The target was a peptidase C39-like domain-containing protein from Deinococcus, possibly one domain of it, with the sequence: MSYTESGNQLWHPFPLPLPSDGGQCQWQGGYVGCGPQTAAVLLGWQARRLGLSLPEPERDALAARLAPQLGAWVVPFSGRQRAVQPWSWLLGLSRVLEREGLPLRARGHWGYRPDTRARLAHNWKQGIPTVGFEFSPRTQHYGLLSAYAGTAHGLEGQLVAPLVGKPTLHLQPRLGLGGVFWLEEA

The starting design was a minibinder of 65 residues: MLIVTIRVDLAPFDDPRRFVVIITVKKDEDGEPVKNFSLYDADGNELTDEEEIAKALDKLFEENQ

Co-folded model of the target and the binder:
């Protein structure tokens, strides 16, 4: 795969195909929003890598089962949009992993830590995908991180957004407007 | 005009002080929902500095790992 260089910025693509439409989510009846959808993608991915059995192996059905566990709530006035806060995503998925006895651990960084880039690089070398999220007053969404680039103060990331959303995620220690999640072996 | 307020209490695992998230959803001029988030510390002071907010929430992430 070729990459595009813009000045002093080098983009590192995820080395494997990612789901490209992980969710134009519909209201109720099988669509639950980008939070549970991305969690189902990560869990299904690691189950395939490690030969694990899941209680619900079909991605969309798994996302629907995860939604209440991740604290999904219906946004008032929205015609049934659902939302998941990042702390509920992480805590809820951790509880599910423990309850199901899966040898996985949910991990995440809010903002940018000194080791965030190193962890991304390590995971991507192993083919382990990353969920990026943005949580600001105007923007709340989750997506699979398809590429990242280092910056002077952190990194930028590109998302395969399951919903219409921003194509770029900015992670800086000072901003705190988003972060990353992944699943690793426990 | 219509406002719904949702209170969410957060507590760091190794610090019994909690944070409260207030989520307000209201309709804008076009009838579309607008969400706003406010974070308060255990003493009821609103955290408005993004770096302070990120630090508080990242502590929760760190402790849940």

The site was rich in aromatic side chains. The binder's strands lay against a target loop carrying Trp73, Val75, Pro76 and Phe77, and reached the target's Trp87 and Phe135. The binder's helix ran past the target's Trp110 and Arg113, setting its own Phe61 among the target's Trp87, Leu90, Trp110 and Phe181. All structures and binding outcomes described here came from computation, not measurement.

The first trial made the replacement D58N in the binder's helix. Asp58 had rested on the target's Trp110, hydrogen-bonded to its backbone and formed a salt bridge with Arg113. Predicted affinity increased, and the variant became the working design. Asn58 kept the hydrogen bond and lay against both target residues without the salt bridge, while the binder's Asn64 gained a hydrogen bond to the target's Ser94. An amide can donate hydrogen bonds as well as accept them, which may have suited the target's backbone better than a carboxylate did.

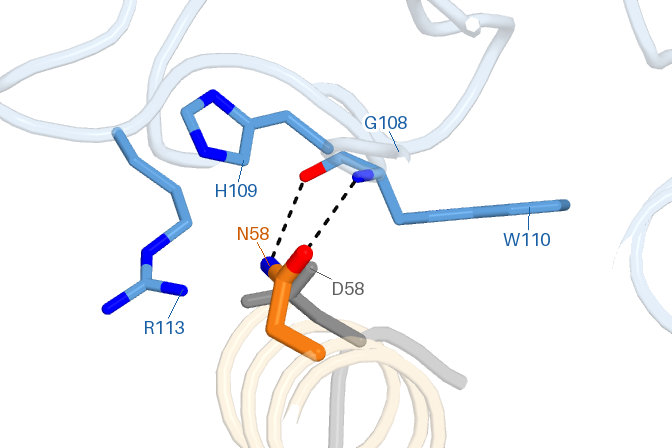
D58N beside the target's Trp110 and Arg113, with the old side chain gray, the new one orange and target residues blue. Throughout, dashed lines are the polar contacts of just the one model drawn; the text follows the consensus of the predictions, so the two can differ.

Trial 2 introduced L2K near the binder's amino terminus, where Leu2 had leaned on the target's Phe77. The calculation favored it, and it was carried forward. Lys2 still met Phe77, and the binder's Val4 regained contact with that ring. Lysine may have supplied enough hydrocarbon for the packing while turning its charge toward water.

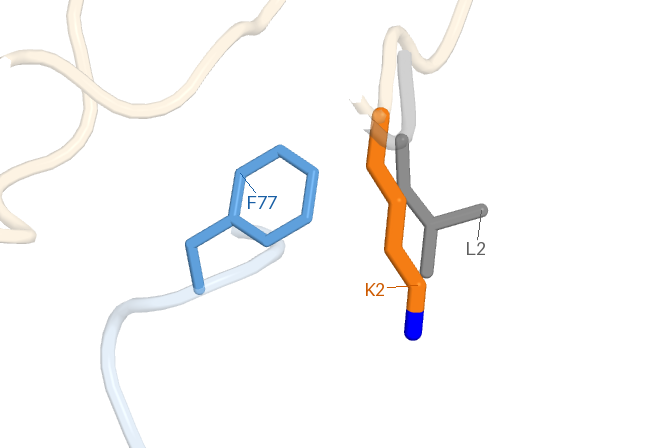
L2K beside the target's Phe77.

Trial 3 combined F37D, N58K and N64Q. Phe37, in the binder's third strand, had touched the target's Trp87 and Phe135; Asn58 had engaged the target's Trp110 and Arg113; and Asn64, just past the helix, had met the target's Leu91 and Ser94. Predicted affinity fell sharply, and the working design stood. No reliable binding arrangement emerged. A carboxylate among aromatic rings and a lysine beside an arginine were both plausible liabilities, but their effects could not be separated.

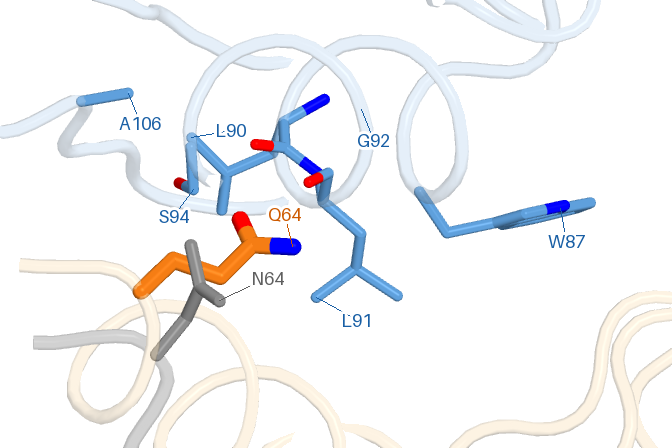
N64Q near the target's Leu91 and Ser94, with the variant laid onto the earlier design's pose.

In trial 4, E51P replaced a residue of the binder's helix that had only grazed the target's Arg174. The calculation strongly disfavored the variant, and it was dropped. Its placement on the target was uncertain. So slight a contact hardly explained the loss; proline, which restricts the backbone and lacks an amide hydrogen, may have disturbed the helix.

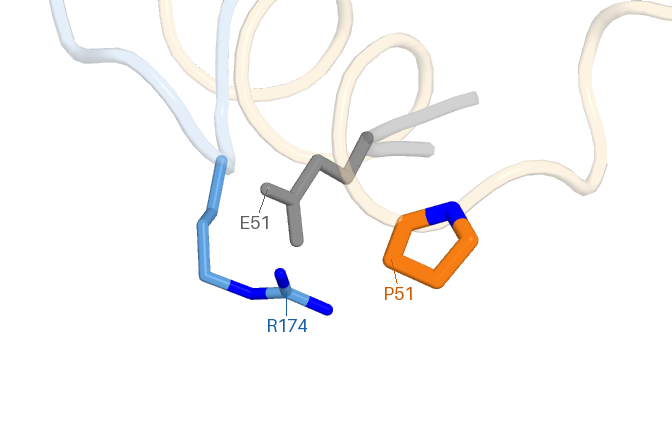
E51P near the target's Arg174, with the variant laid onto the earlier design's pose.

Trial 5 made K27A in the binder's second strand, where Lys27 had lain against the target's Phe77. Predicted affinity was essentially unchanged, and the working design kept its lysine. Ala27 still reached the ring, suggesting that the outer part of the lysine contributed little.

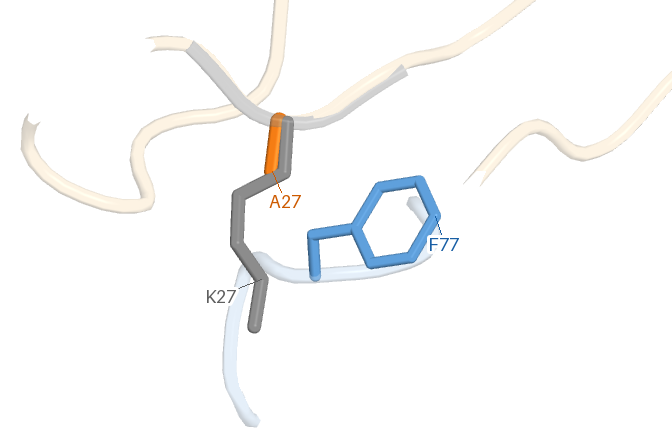
K27A beside the target's Phe77.

Trial 6 applied N58D, restoring the starting residue where the binder's Asn58 had bonded to the backbone of the target's Trp110 and touched Arg113. A large decrease in predicted affinity followed, so asparagine stayed. Asp58 recovered the salt bridge but lost both the hydrogen bond and the packing with Trp110. The charge pair apparently could not make up for a poorer fit there.

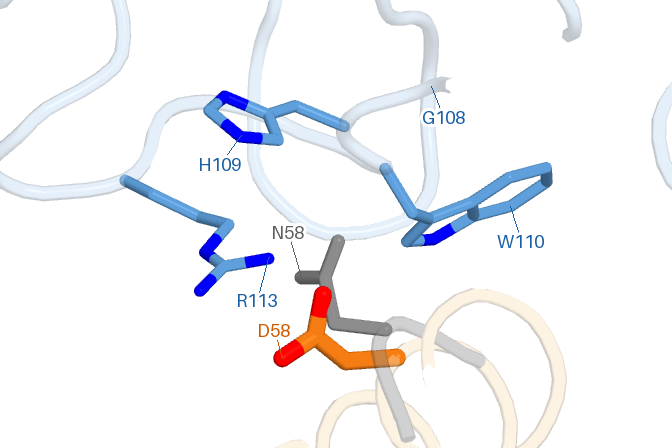
N58D beside the target's Trp110 and Arg113.

Trial 7 placed R17P in the loop between the binder's first and second strands. Arg17 had made no consistent contact with the target. Predicted affinity increased greatly, and this became the working design. Pro17 had no steady partner either, but in the same loop the backbones of Ala11 and Phe13 now hydrogen-bonded to the target's Arg95, and Phe13 settled against the target's Ser94. Proline probably held the loop in a shape suited to that target helix.

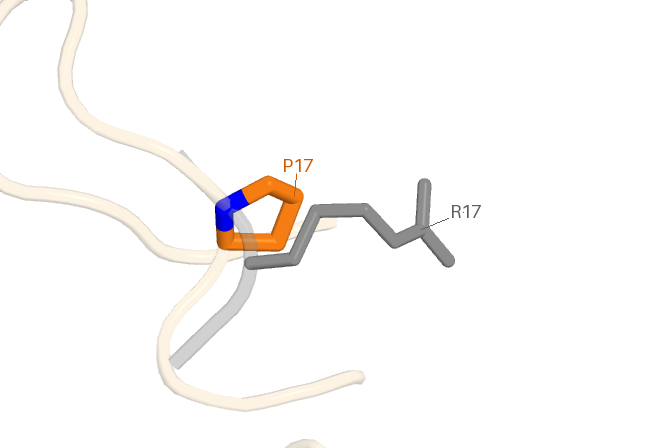
R17P, with no target residue close enough to be drawn.

Trial 8 changed the same binder loop with P12I, at a proline that had brushed the target's Leu91. The variant was strongly disfavored by the calculation and set aside. Ile12 found no lasting contact, and the binder's Leu10, Ala11 and Phe13 lost contacts with the target's Leu91, Arg95 and Ser94, respectively. Pro12 seemed to matter mainly by positioning its neighbors.

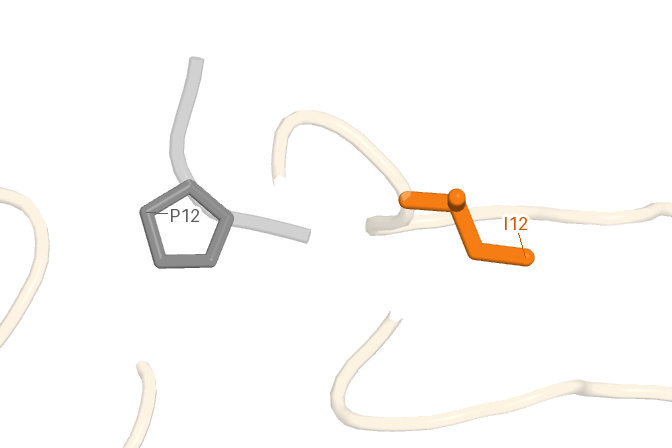
P12I, with the old binder laid onto the new pose and no target residue close enough to be drawn.

Trial 9 made N58E at the binder asparagine that met the target's Trp110 and Arg113. Predicted affinity dropped steeply, leaving the working design as it was. Glu58 touched Trp110 but formed neither the backbone hydrogen bond nor a salt bridge. With both acids faring worse than asparagine, the position appeared to prefer a neutral amide despite the nearby positive charge.

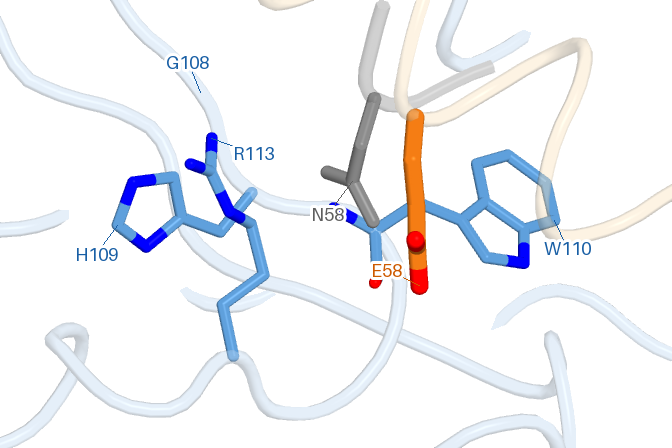
N58E beside the target's Trp110 and Arg113.

Trial 10 brought together F13Q, P33H and E62D. The binder's Phe13 had lain along the target's Ser94, Arg95 and Glu98; Pro33, in the third strand, had met the target's Val75, Phe77 and Ser78; and Glu62, in the helix, had paired with the target's Arg113. The calculation strongly disfavored the set, and none was kept. Gln13 only skimmed the target and lacked the backbone bond to Arg95. His33 gave up Val75 but bonded to the backbone of Phe77, and Asp62 preserved the salt bridge. Weaker loop packing was a plausible cause, though it was not isolated.

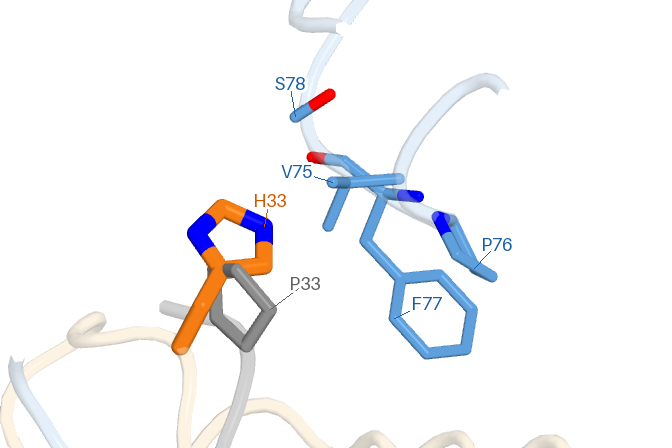
P33H beside the target's Val75, Pro76, Phe77 and Ser78.

In trial 11, F37G removed the binder ring that lay against the target's Trp87, Trp110 and Phe135. Predicted affinity decreased greatly, and Phe37 was retained. Gly37 made no steady contact, and the binder's Val34 lost touch with the target's Pro137. Glycine probably left the aromatic patch uncovered and may also have loosened the strand.

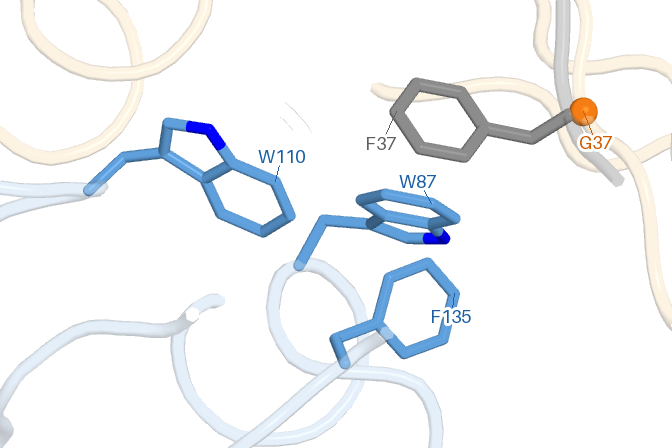
F37G among the target's Trp87, Trp110 and Phe135.

Trial 12 combined A11P, P33Q and K35V. The binder's Ala11 had bonded through its backbone to the target's Arg95, and Pro33 had rested on the target's Val75, Phe77 and Ser78. Lys35, in the third strand, had packed and hydrogen-bonded along the target stretch from Phe135 to Gln140. Predicted affinity decreased, and the variant was not adopted. Pro11 lost the bond to Arg95, and Gln33 made only glancing contacts. Val35 kept a backbone bond with Pro137 and touched Gln140, but lost lysine's bonds to the target's Ser136 and Thr139. Any of these losses could have contributed.

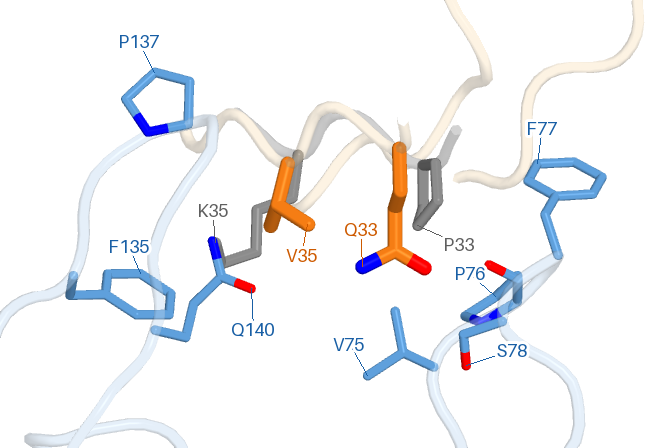
K35V and P33Q near the target's Phe77, Pro137 and Gln140.

Trial 13 made V21M, E62D and N64S. Val21, in the binder's second strand, had touched the target's Trp87, Glu62 had paired with the target's Arg113, and Asn64 had met the target's Leu91 and Ser94. The combination was favored by the calculation and became the working design. Met21 still lay on Trp87, Asp62 kept the salt bridge, and Ser64 bonded to Ser94 through its backbone. The flexible methionine may have fitted the indole ring better, but no single replacement could be credited.

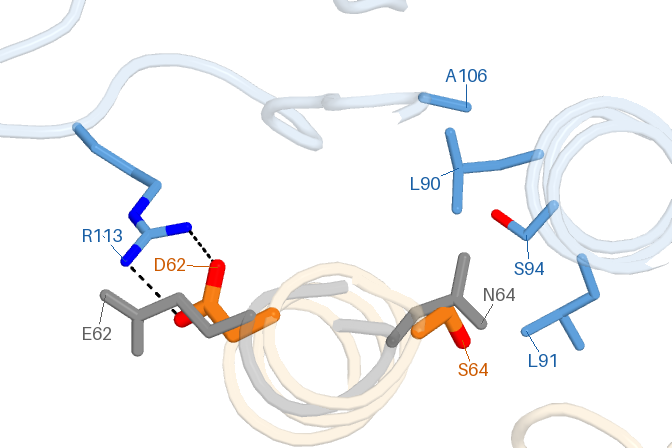
N64S and E62D near the target's Leu91, Ser94 and Arg113.

Trial 14 introduced F13W, V34T and D62E. The binder's Phe13 had engaged the target's Ser94, Arg95 and Glu98; Val34 had touched the target's Arg138; and Asp62 had paired with the target's Arg113. There was a large decrease in predicted affinity, and all three were discarded. Trp13 held on to Ser94 and Arg95 but lost Glu98, Thr34 had no steady contact, and Glu62 kept the salt bridge. The binder's Leu10 and Ala11 also lost contacts, so the bulkier ring may have displaced the loop, although the blame could not be assigned.

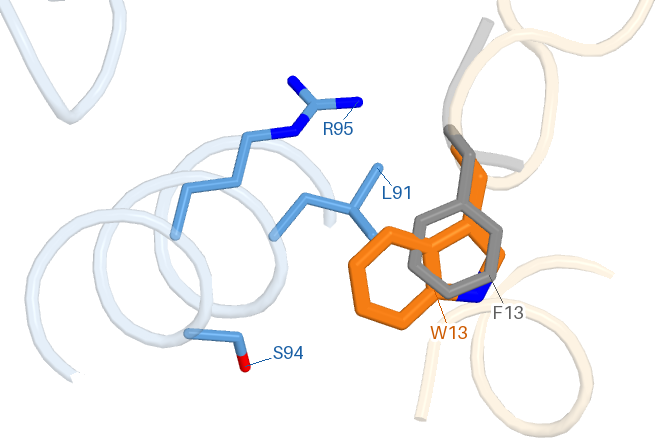
F13W near the target's Leu91, Ser94 and Arg95, with the old binder laid onto the new pose.

Trial 15 made A11S, adding a hydroxyl to the binder residue whose backbone bonded to the target's Arg95. The calculation strongly disfavored it, and alanine remained. Both Ser11 and Phe13 lacked their bonds to Arg95, and the loop's packing on the target's Leu91 and Ser94 disappeared. Since serine offers the same backbone groups as alanine, a change in loop shape was the likely cause.

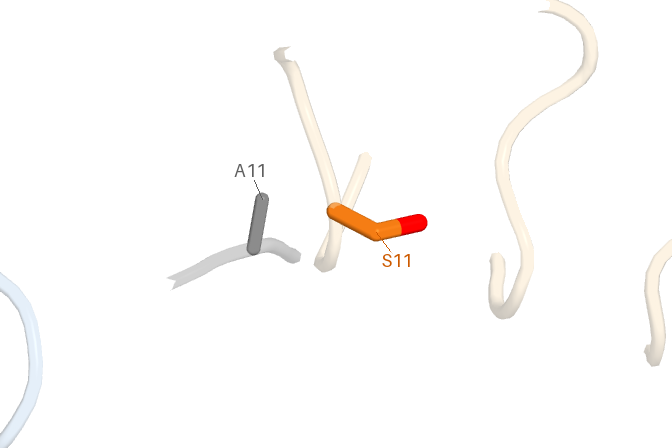
A11S, with no target residue close enough to be drawn.

In trial 16, L10V shortened a side chain in the binder's first strand that had spanned the target's Trp87 and Leu91. Predicted affinity fell markedly, and the working design was unchanged. Val10 reached Trp87 but not Leu91, and the binder's Phe13 lost the target's Glu98. Hydrophobicity alone was apparently insufficient without leucine's reach.

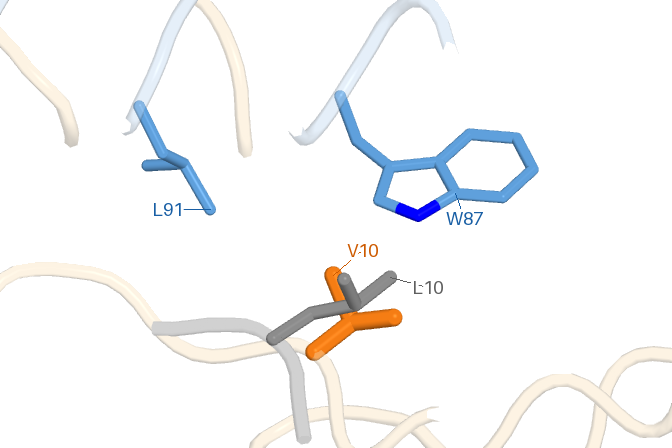
L10V beside the target's Trp87 and Leu91.

The best design overall came from trial 13. It carried L2K, R17P, V21M, D58N, E62D and N64S, and its predicted affinity was far above that of the start, with a confidently modelled interface. Its sequence was: MKIVTIRVDLAPFDDPPRFVMIITVKKDEDGEPVKNFSLYDADGNELTDEEEIAKALNKLFDESQ

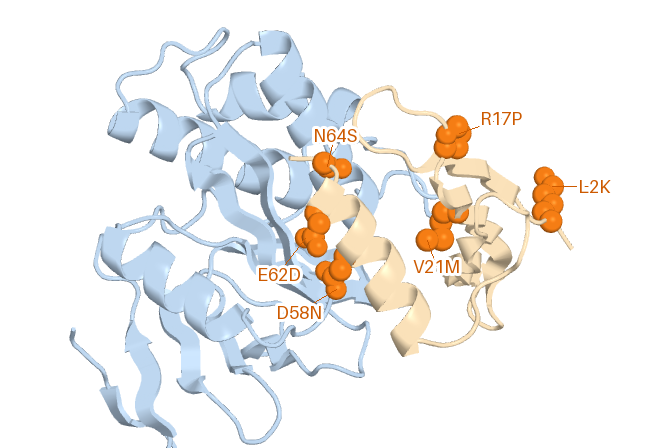
The final complex, with the target pale blue, the binder pale orange and side chains that differ from the start as orange spheres.

For this target, the predictions favored hydrophobic cover around its Trp87, supplied by the binder's Leu10, Met21, Phe37, Leu57 and Phe61. Position 10 needed leucine's reach and position 37 its ring, while Phe61, though broadly in contact, was never varied. The predictions also favored a binder loop with Ala11, Pro12, Phe13 and Pro17, which presented backbone groups to the target's Arg95. Asparagine was preferred at binder position 58 for the backbone of the target's Trp110, and either acid at position 62 could pair with the target's Arg113. Beside the target's Phe77, lysine was favored over leucine at binder position 2, and position 27 tolerated alanine. The changes to avoid in the binder were an acid at 58, proline at 51 in the helix, smaller side chains at 10 or 37, and even modest alterations at 11 and 12.